Q: A loop phenylalanine is the only aromatic residue at this site on peptide deformylase from Chloroflexota. The target sequence is: MIRPILVVGNPVLRQKAKRVSQIDKSIQRLIDDMIETMKAAPGVGLAAPQVGVPLRLAVIDVDDKITVIINPEIVKTSAEVELDEGCLSVPGFWGRLDRAERVSVKALDRNGKELRIRDAEGLFAQALQHEINHLDGQLYIDRMDTLDKLQRSEPLRRREADEREARRAAGLEEDDESSTKTTPD

The starting design, a 71-residue minibinder, is: MTEEEREELRKEARTFKLKLIQMKAKGKAKLKEMKKKSTNPEEIEEFKQEVYREFDEQFPRLMEALEKLEQ

This is the structural model for those sequences.
Amino acid sequence: MIRPILVVGNPVLRQKAKRVSQIDKSIQRLIDDMIETMKAAPGVGLAAPQVGVPLRLAVIDVDDKITVIINPEIVKTSAEVELDEGCLSVPGFWGRLDRAERVSVKALDRNGKELRIRDAEGLFAQALQHEINHLDGQLYIDRMDTLDKLQRSEPLRRREADEREARRAAGLEEDDESSTKTTPD
Amino acid sequence: MTEEEREELRKEARTFKLKLIQMKAKGKAKLKEMKKKSTNPEEIEEFKQEVYREFDEQFPRLMEALEKLEQ
């Protein structure tokens, strides 16, 4: 079942999530719903607080590999890299912020088995840090040193550009100076 | 929207950005003071939630302004 995603302003996003004490059928159903919800949205991760459940549980889909982390803890970080980052709970925007380049995490998987992730890097390392921050009530905008690097997501810009083009084609408004900005992937 | 209206909205967006960064800096300074005074953990958490609430109340106004500027 796809679950509604909460956005900035909802106080559930600011709660410290509670540890999962028992991985029962309700937790398994929540995991399945979260995976379905994540796959139906643009993004590579989802934390349980984002669907209104303040539990220390997240799902990540990077390189077509689903990783479920329960009660995760970052045990090591190294290096620093500046990255572009968006969030389903801050819709229509992304920002530029510093993250650890490498991260090691211990957690439980969905079967309650110990999961050790050593020296993750790239998008997976970014996703791990992002989702674990949600479990502590943090949004990526909290970590930005300046809001001058906050910009709108390409899908929102595309929709508005399409609307302007439709009005122009119908003769309802003059074209504004179009931007030639490119959004690096 | 007119160019004058657009420029006024740019000024508003810059004001919101500065206000939000100042809120974060003020919150961090107060938290540092509370920890230095060995303030109990519940009081520290309550203050953190107040800072988040204030930030989250104002941040959507910045989002709205930035969306309008890219019309």

How do they meet?

A: The binder's first helix lies against target residues Ile141 to Asp148. Its second runs past the target's Arg14, Val8, Val90, Phe93 and Arg152. All structures and outcomes here are computed, with binding judged from modelled interfaces rather than measured.

Q: The baseline is the best binder so far, initially this one. What about mutating its tyrosine 52 to leucine and leucine 62 to isoleucine?

A: Predicted affinity falls sharply. Tyr52 rested against target Arg14, while Leu62 only grazed the target. The variant has no reliable placement, so neither mutation can be singled out.

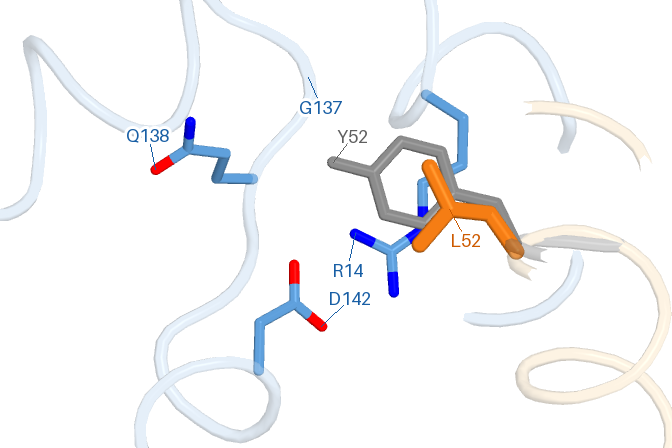
Tyrosine 52 to leucine near target Arg14 and Asp142, with the old side chain gray, the new one orange and target residues blue. These views use one predicted model apiece and draw its polar contacts as dashes; only those that persist from model to model count as bonds in the text.

Q: Arginine 6 to leucine, with glutamate 45 to histidine?

A: The variant scores below the baseline. Its position on the target is uncertain, and since neither original residue made a steady contact, the contacts don't explain the drop.

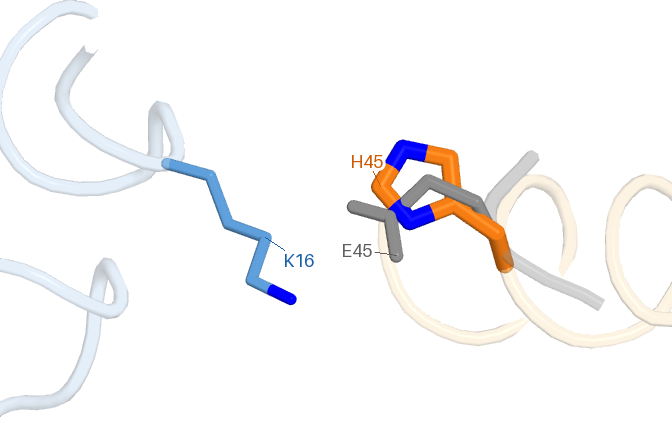
Glutamate 45 to histidine, with target Lys16.

Q: Leucine 20 to alanine and phenylalanine 59 to tyrosine?

A: The calculation strongly disfavors them and finds no dependable arrangement. Leu20 touched target Leu147, and Phe59 sat among target Val8, Val90, Ile141 and Leu150. Alanine may be too short, or tyrosine's hydroxyl too polar for those greasy surroundings.

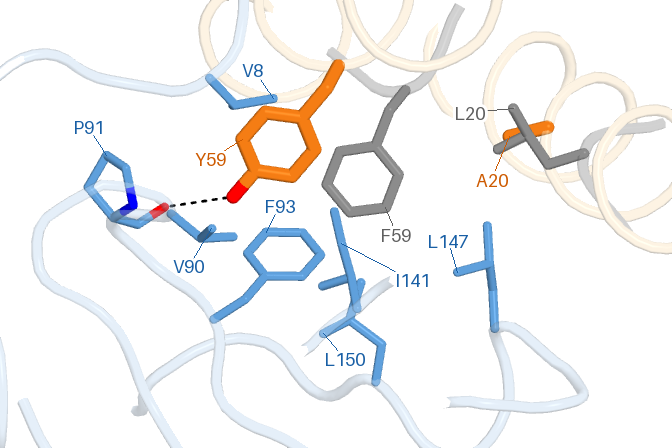
Phenylalanine 59 to tyrosine and leucine 20 to alanine, with target Val8, Val90, Ile141, Leu147 and Leu150.

Q: Leucine 66 to valine, plus glutamate 70 to tyrosine?

A: This is predicted to be very harmful. Leu66 met target Phe93, and Glu70 formed a salt bridge with target Arg152. Shortening one and neutralizing the other could loosen this end of the helix, though the new pose is too uncertain to tell.

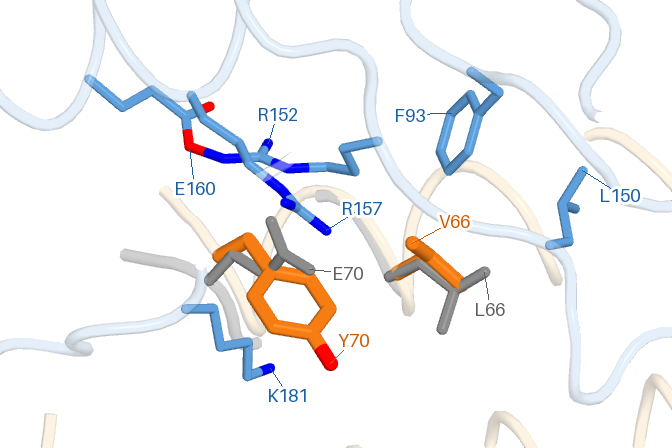
Glutamate 70 to tyrosine and leucine 66 to valine, laid onto the earlier pose near target Phe93 and Arg152.

Q: Phenylalanine 59 to methionine and leucine 66 to histidine?

A: Predicted affinity rises, and this becomes the baseline. Met59 keeps target Val8 and Leu150, trading Val90 and Ile141 for Phe93. His66 retains target Phe93 and adds Arg152. A flexible chain and a flat ring may fit this surface better, but their contributions can't be separated. Meanwhile, binder Lys17 exchanges its salt bridge with target Asp148 for a hydrogen bond to the backbone of target Leu150.

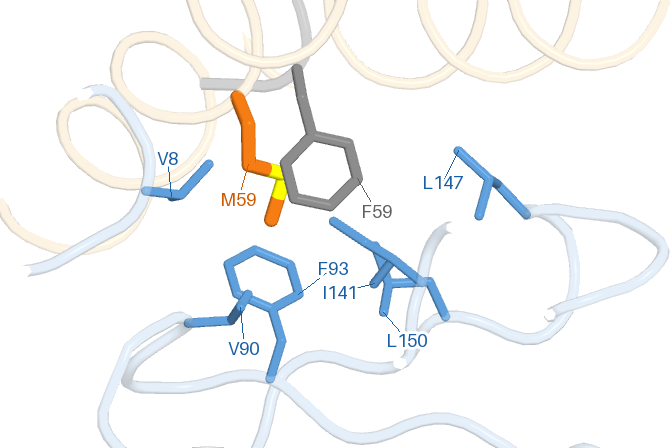
Phenylalanine 59 to methionine, amid target Val8, Val90, Phe93, Ile141 and Leu150.

Q: Lysine 17 to valine and lysine 24 to histidine?

A: The pair scores far below the baseline, with no trustworthy pose. Both lysines donated hydrogen bonds to target backbone, Lys17 at Leu150 and Lys24 at Ile141, Asp142 and Met144. Valine's side chain can donate none, and histidine has less reach, so either could be responsible.

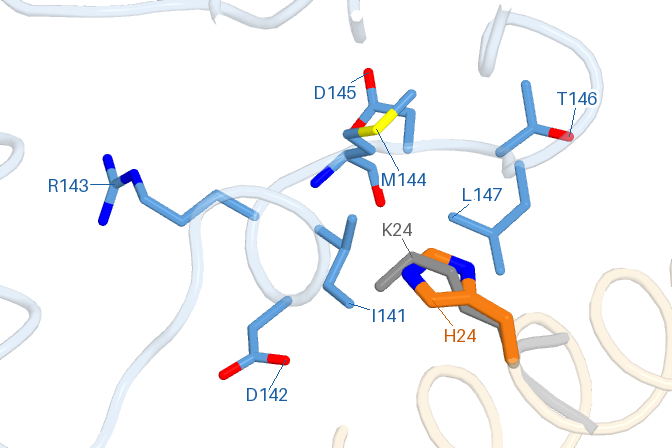
Lysine 24 to histidine, beside target Ile141 through Leu147.

Q: Lysine 24 to leucine, together with methionine 59 to aspartate?

A: Predicted affinity falls steeply, and the model cannot settle the binder's position. Leucine cannot replace Lys24's hydrogen bonds, and aspartate brings a charge where Met59 met target Val8, Phe93 and Leu150. Either mismatch might suffice.

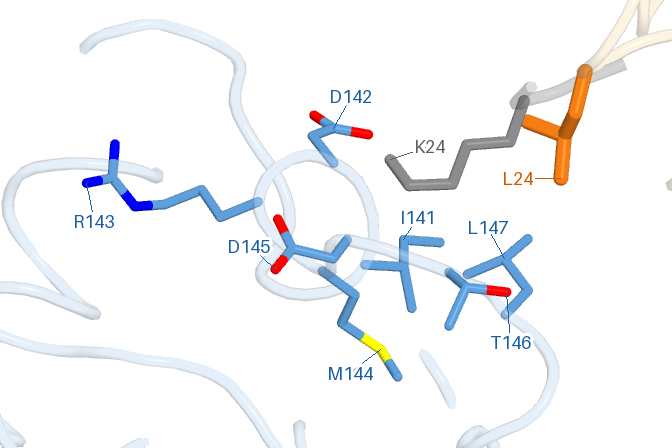
Lysine 24 to leucine, laid onto the earlier pose beside target Ile141 through Leu147.

Q: Lysine 28 to tyrosine and proline 60 to methionine?

A: They are predicted to be harmless but no real help, so the baseline stays. Lys28's salt bridge and backbone hydrogen bond with target Asp145 disappear, and Tyr28 only brushes target Asp142. Met60 settles against target Gly9, which proline scarcely reached. The gains and losses may cancel.

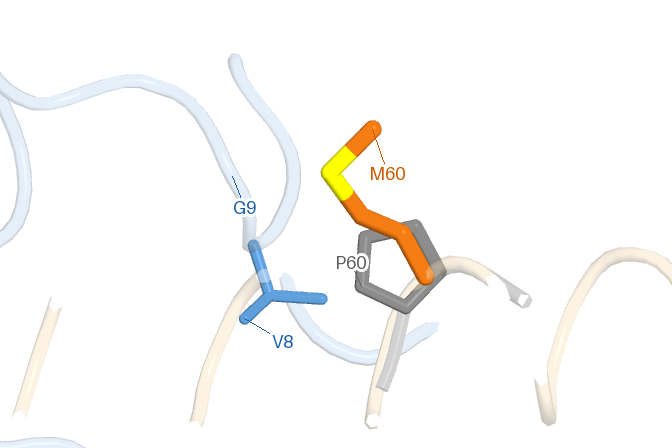
Proline 60 to methionine, near target Val8 and Gly9.

Q: Isoleucine 21 to tyrosine and glutamate 45 to phenylalanine?

A: This variant is heavily disfavored by the calculation. Ile21 nestled against target Leu147 and Asp148, whereas Glu45 just skimmed target Lys16. A bulky ring at 21 may crowd the interface, but there is no credible pose to confirm it.

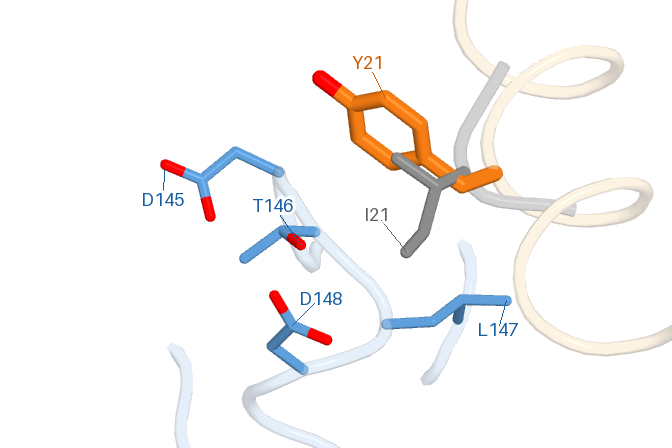
Isoleucine 21 to tyrosine, next to target Asp145 through Asp148.

Q: Aspartate 56 to histidine and proline 60 to valine?

A: Predicted affinity falls a long way, leaving the placement in doubt. Asp56 touched target Val8 and paired with target Arg14, while Pro60 made only glancing contact. Losing that salt bridge is a plausible cause, though valine may contribute.

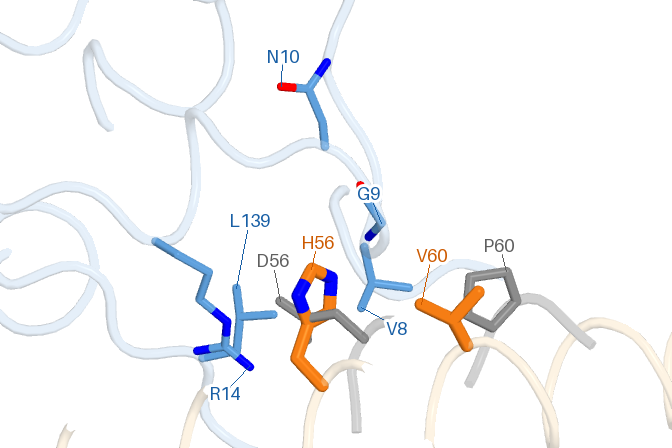
Aspartate 56 to histidine and proline 60 to valine, near target Val8, Gly9 and Arg14.

Q: Glutamate 45 to isoleucine and histidine 66 to alanine?

A: These are predicted to be severely harmful, and no clear binding mode emerges. Glu45 was peripheral, but His66 lay against target Phe93 and Arg152. Alanine is probably too small to cover them.

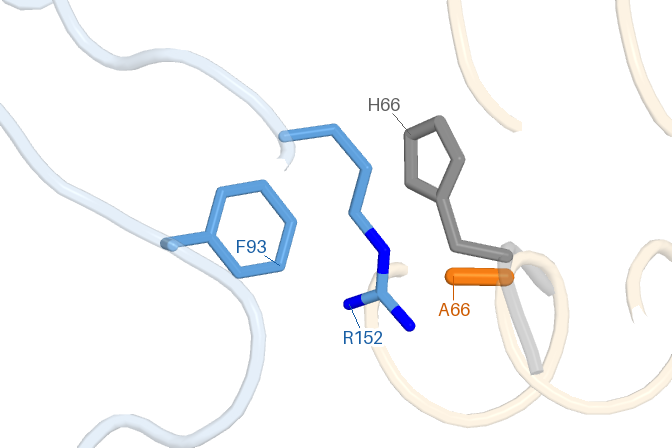
Histidine 66 to alanine, laid onto the earlier pose by target Phe93 and Arg152.

Q: The binder's own arginine 14 to glutamate, with lysine 24 to histidine?

A: The variant scores far above the baseline and replaces it. Of Lys24's backbone hydrogen bonds, His24 keeps the one to target Met144, and its ring meets target Asp142, Thr146 and Leu147. Binder position 14 has no steady contact before or after, so any effect there is presumably indirect, perhaps electrostatic. Neither mutation is isolated, but histidine can evidently fit, casting suspicion on Val17 in the earlier pairing.

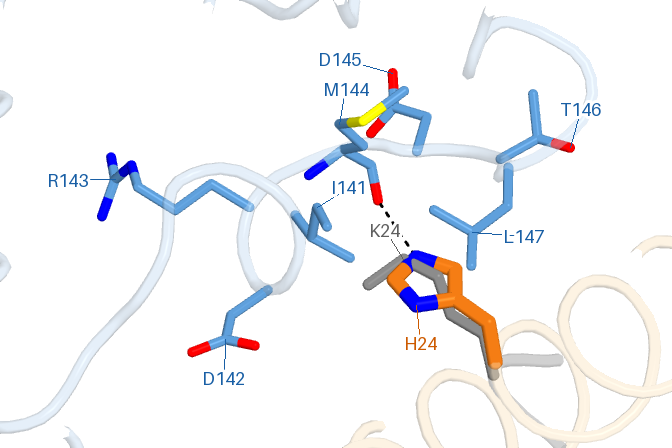
Lysine 24 to histidine, with target Asp142, Met144, Thr146 and Leu147.

Q: Histidine 24 to lysine and tyrosine 52 to leucine?

A: The calculation disfavors this by a wide margin and offers no firm pose. The variant gives up the histidine ring and the tyrosine that lay against target Arg14 and Asp142. Lysine was compatible with earlier baselines, while both Leu52 variants fare badly, suggesting that the tyrosine matters.

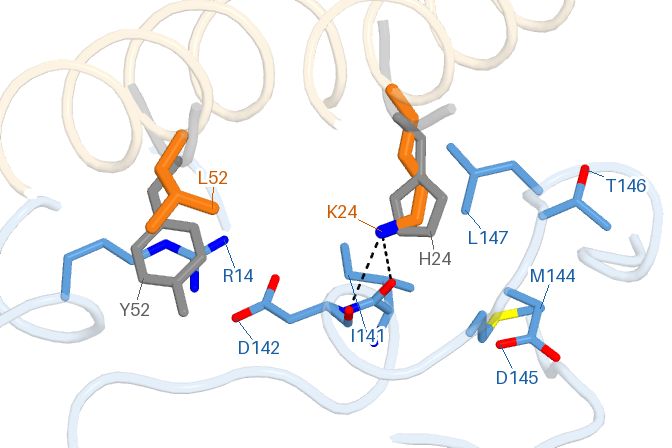
Histidine 24 to lysine and tyrosine 52 to leucine, with target Arg14, Asp142, Met144 and Leu147.

Q: Threonine 2 to serine and methionine 63 to isoleucine?

A: Predicted affinity is essentially unchanged, and neither is kept. Position 2 has no steady contact either way. Ile63 preserves methionine's contacts with target Pro91 and Phe93 but loses Val8, apparently at little cost.

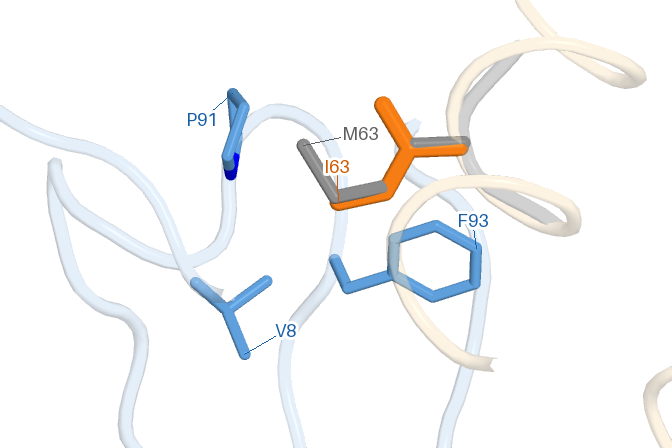
Methionine 63 to isoleucine, with the old binder laid onto the new pose near target Val8, Pro91 and Phe93.

Q: Proline 60 to leucine and methionine 63 to isoleucine?

A: Together they are predicted to be helpful, and they become the baseline. Ile63 now meets target Val90 as well as Pro91 and Phe93. Binder Met59 also reaches target Val90, and binder His24 gains a hydrogen bond to target Ile141's backbone while leaving Asp142 and Thr146. Leu60, like the proline, only skirts the target.

Since Ile63 brought no gain with Ser2, Leu60 probably matters, alone or in combination. Removing a proline may relax the helix, although the Met60 and Val60 variants show that this does not guarantee a gain.

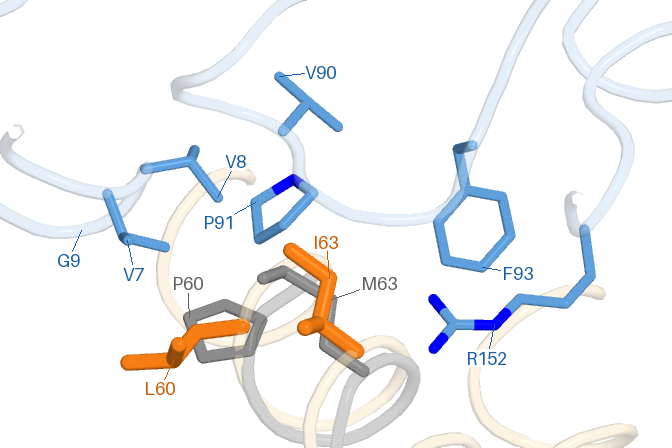
Methionine 63 to isoleucine and proline 60 to leucine, with target Val7, Val8, Val90, Pro91 and Phe93.

Q: Isoleucine 21 to phenylalanine and lysine 28 to glycine?

A: The variant scores below the baseline. Phe21 keeps target Leu147 but loses Asp148, and Gly28 forfeits lysine's hydrogen bond to the backbone of target Met144. Glycine may also weaken the helix.

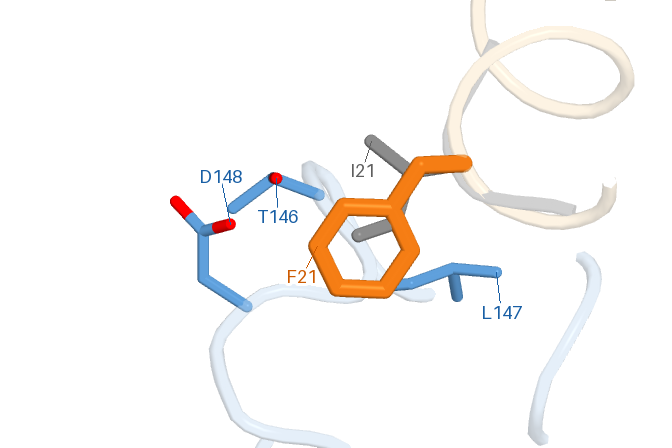
Isoleucine 21 to phenylalanine, by target Thr146, Leu147 and Asp148.

Q: Which design is best overall?

A: The one carrying Glu14, His24, Met59, Leu60, Ile63 and His66. It has a confidently modelled interface and scores far above the start: MTEEEREELRKEAETFKLKLIQMHAKGKAKLKEMKKKSTNPEEIEEFKQEVYREFDEQMLRLIEAHEKLEQ

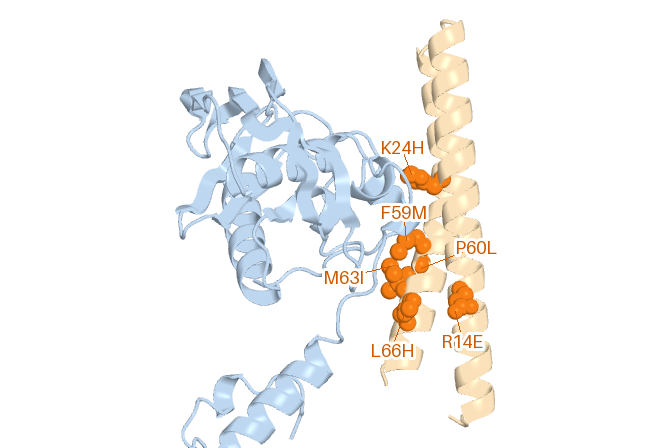
The final complex, with the target pale blue, the binder pale orange and side chains that differ from the start as orange spheres.

Q: What does this target want from a binder?

A: The predictions favor a nonpolar center, with binder Phe55, Met59, Leu62 and Ile63 covering the patch formed by target Val8, Val90, Pro91, Phe93, Ile141, Leu147 and Leu150. Leucine rather than proline is favored at 60, at least alongside Ile63.

Around that center, they favor an acid and a ring at each target arginine: Asp56 and Tyr52 at Arg14, and Glu70 and His66 at Arg152. On the first helix, they favor hydrogen bond donors facing target backbone at 17, 24 and 28, with histidine at 24 accompanied by binder Glu14, and a compact isoleucine at 21 against target Leu147.

Because the mutations come in pairs, the warnings are tentative. The calculation disfavors variants with tyrosine or aspartate at 59, aromatics at 21, small residues at 66, leucine at 52, nonpolar residues at 17 or 24, or no acid at 56 or 70.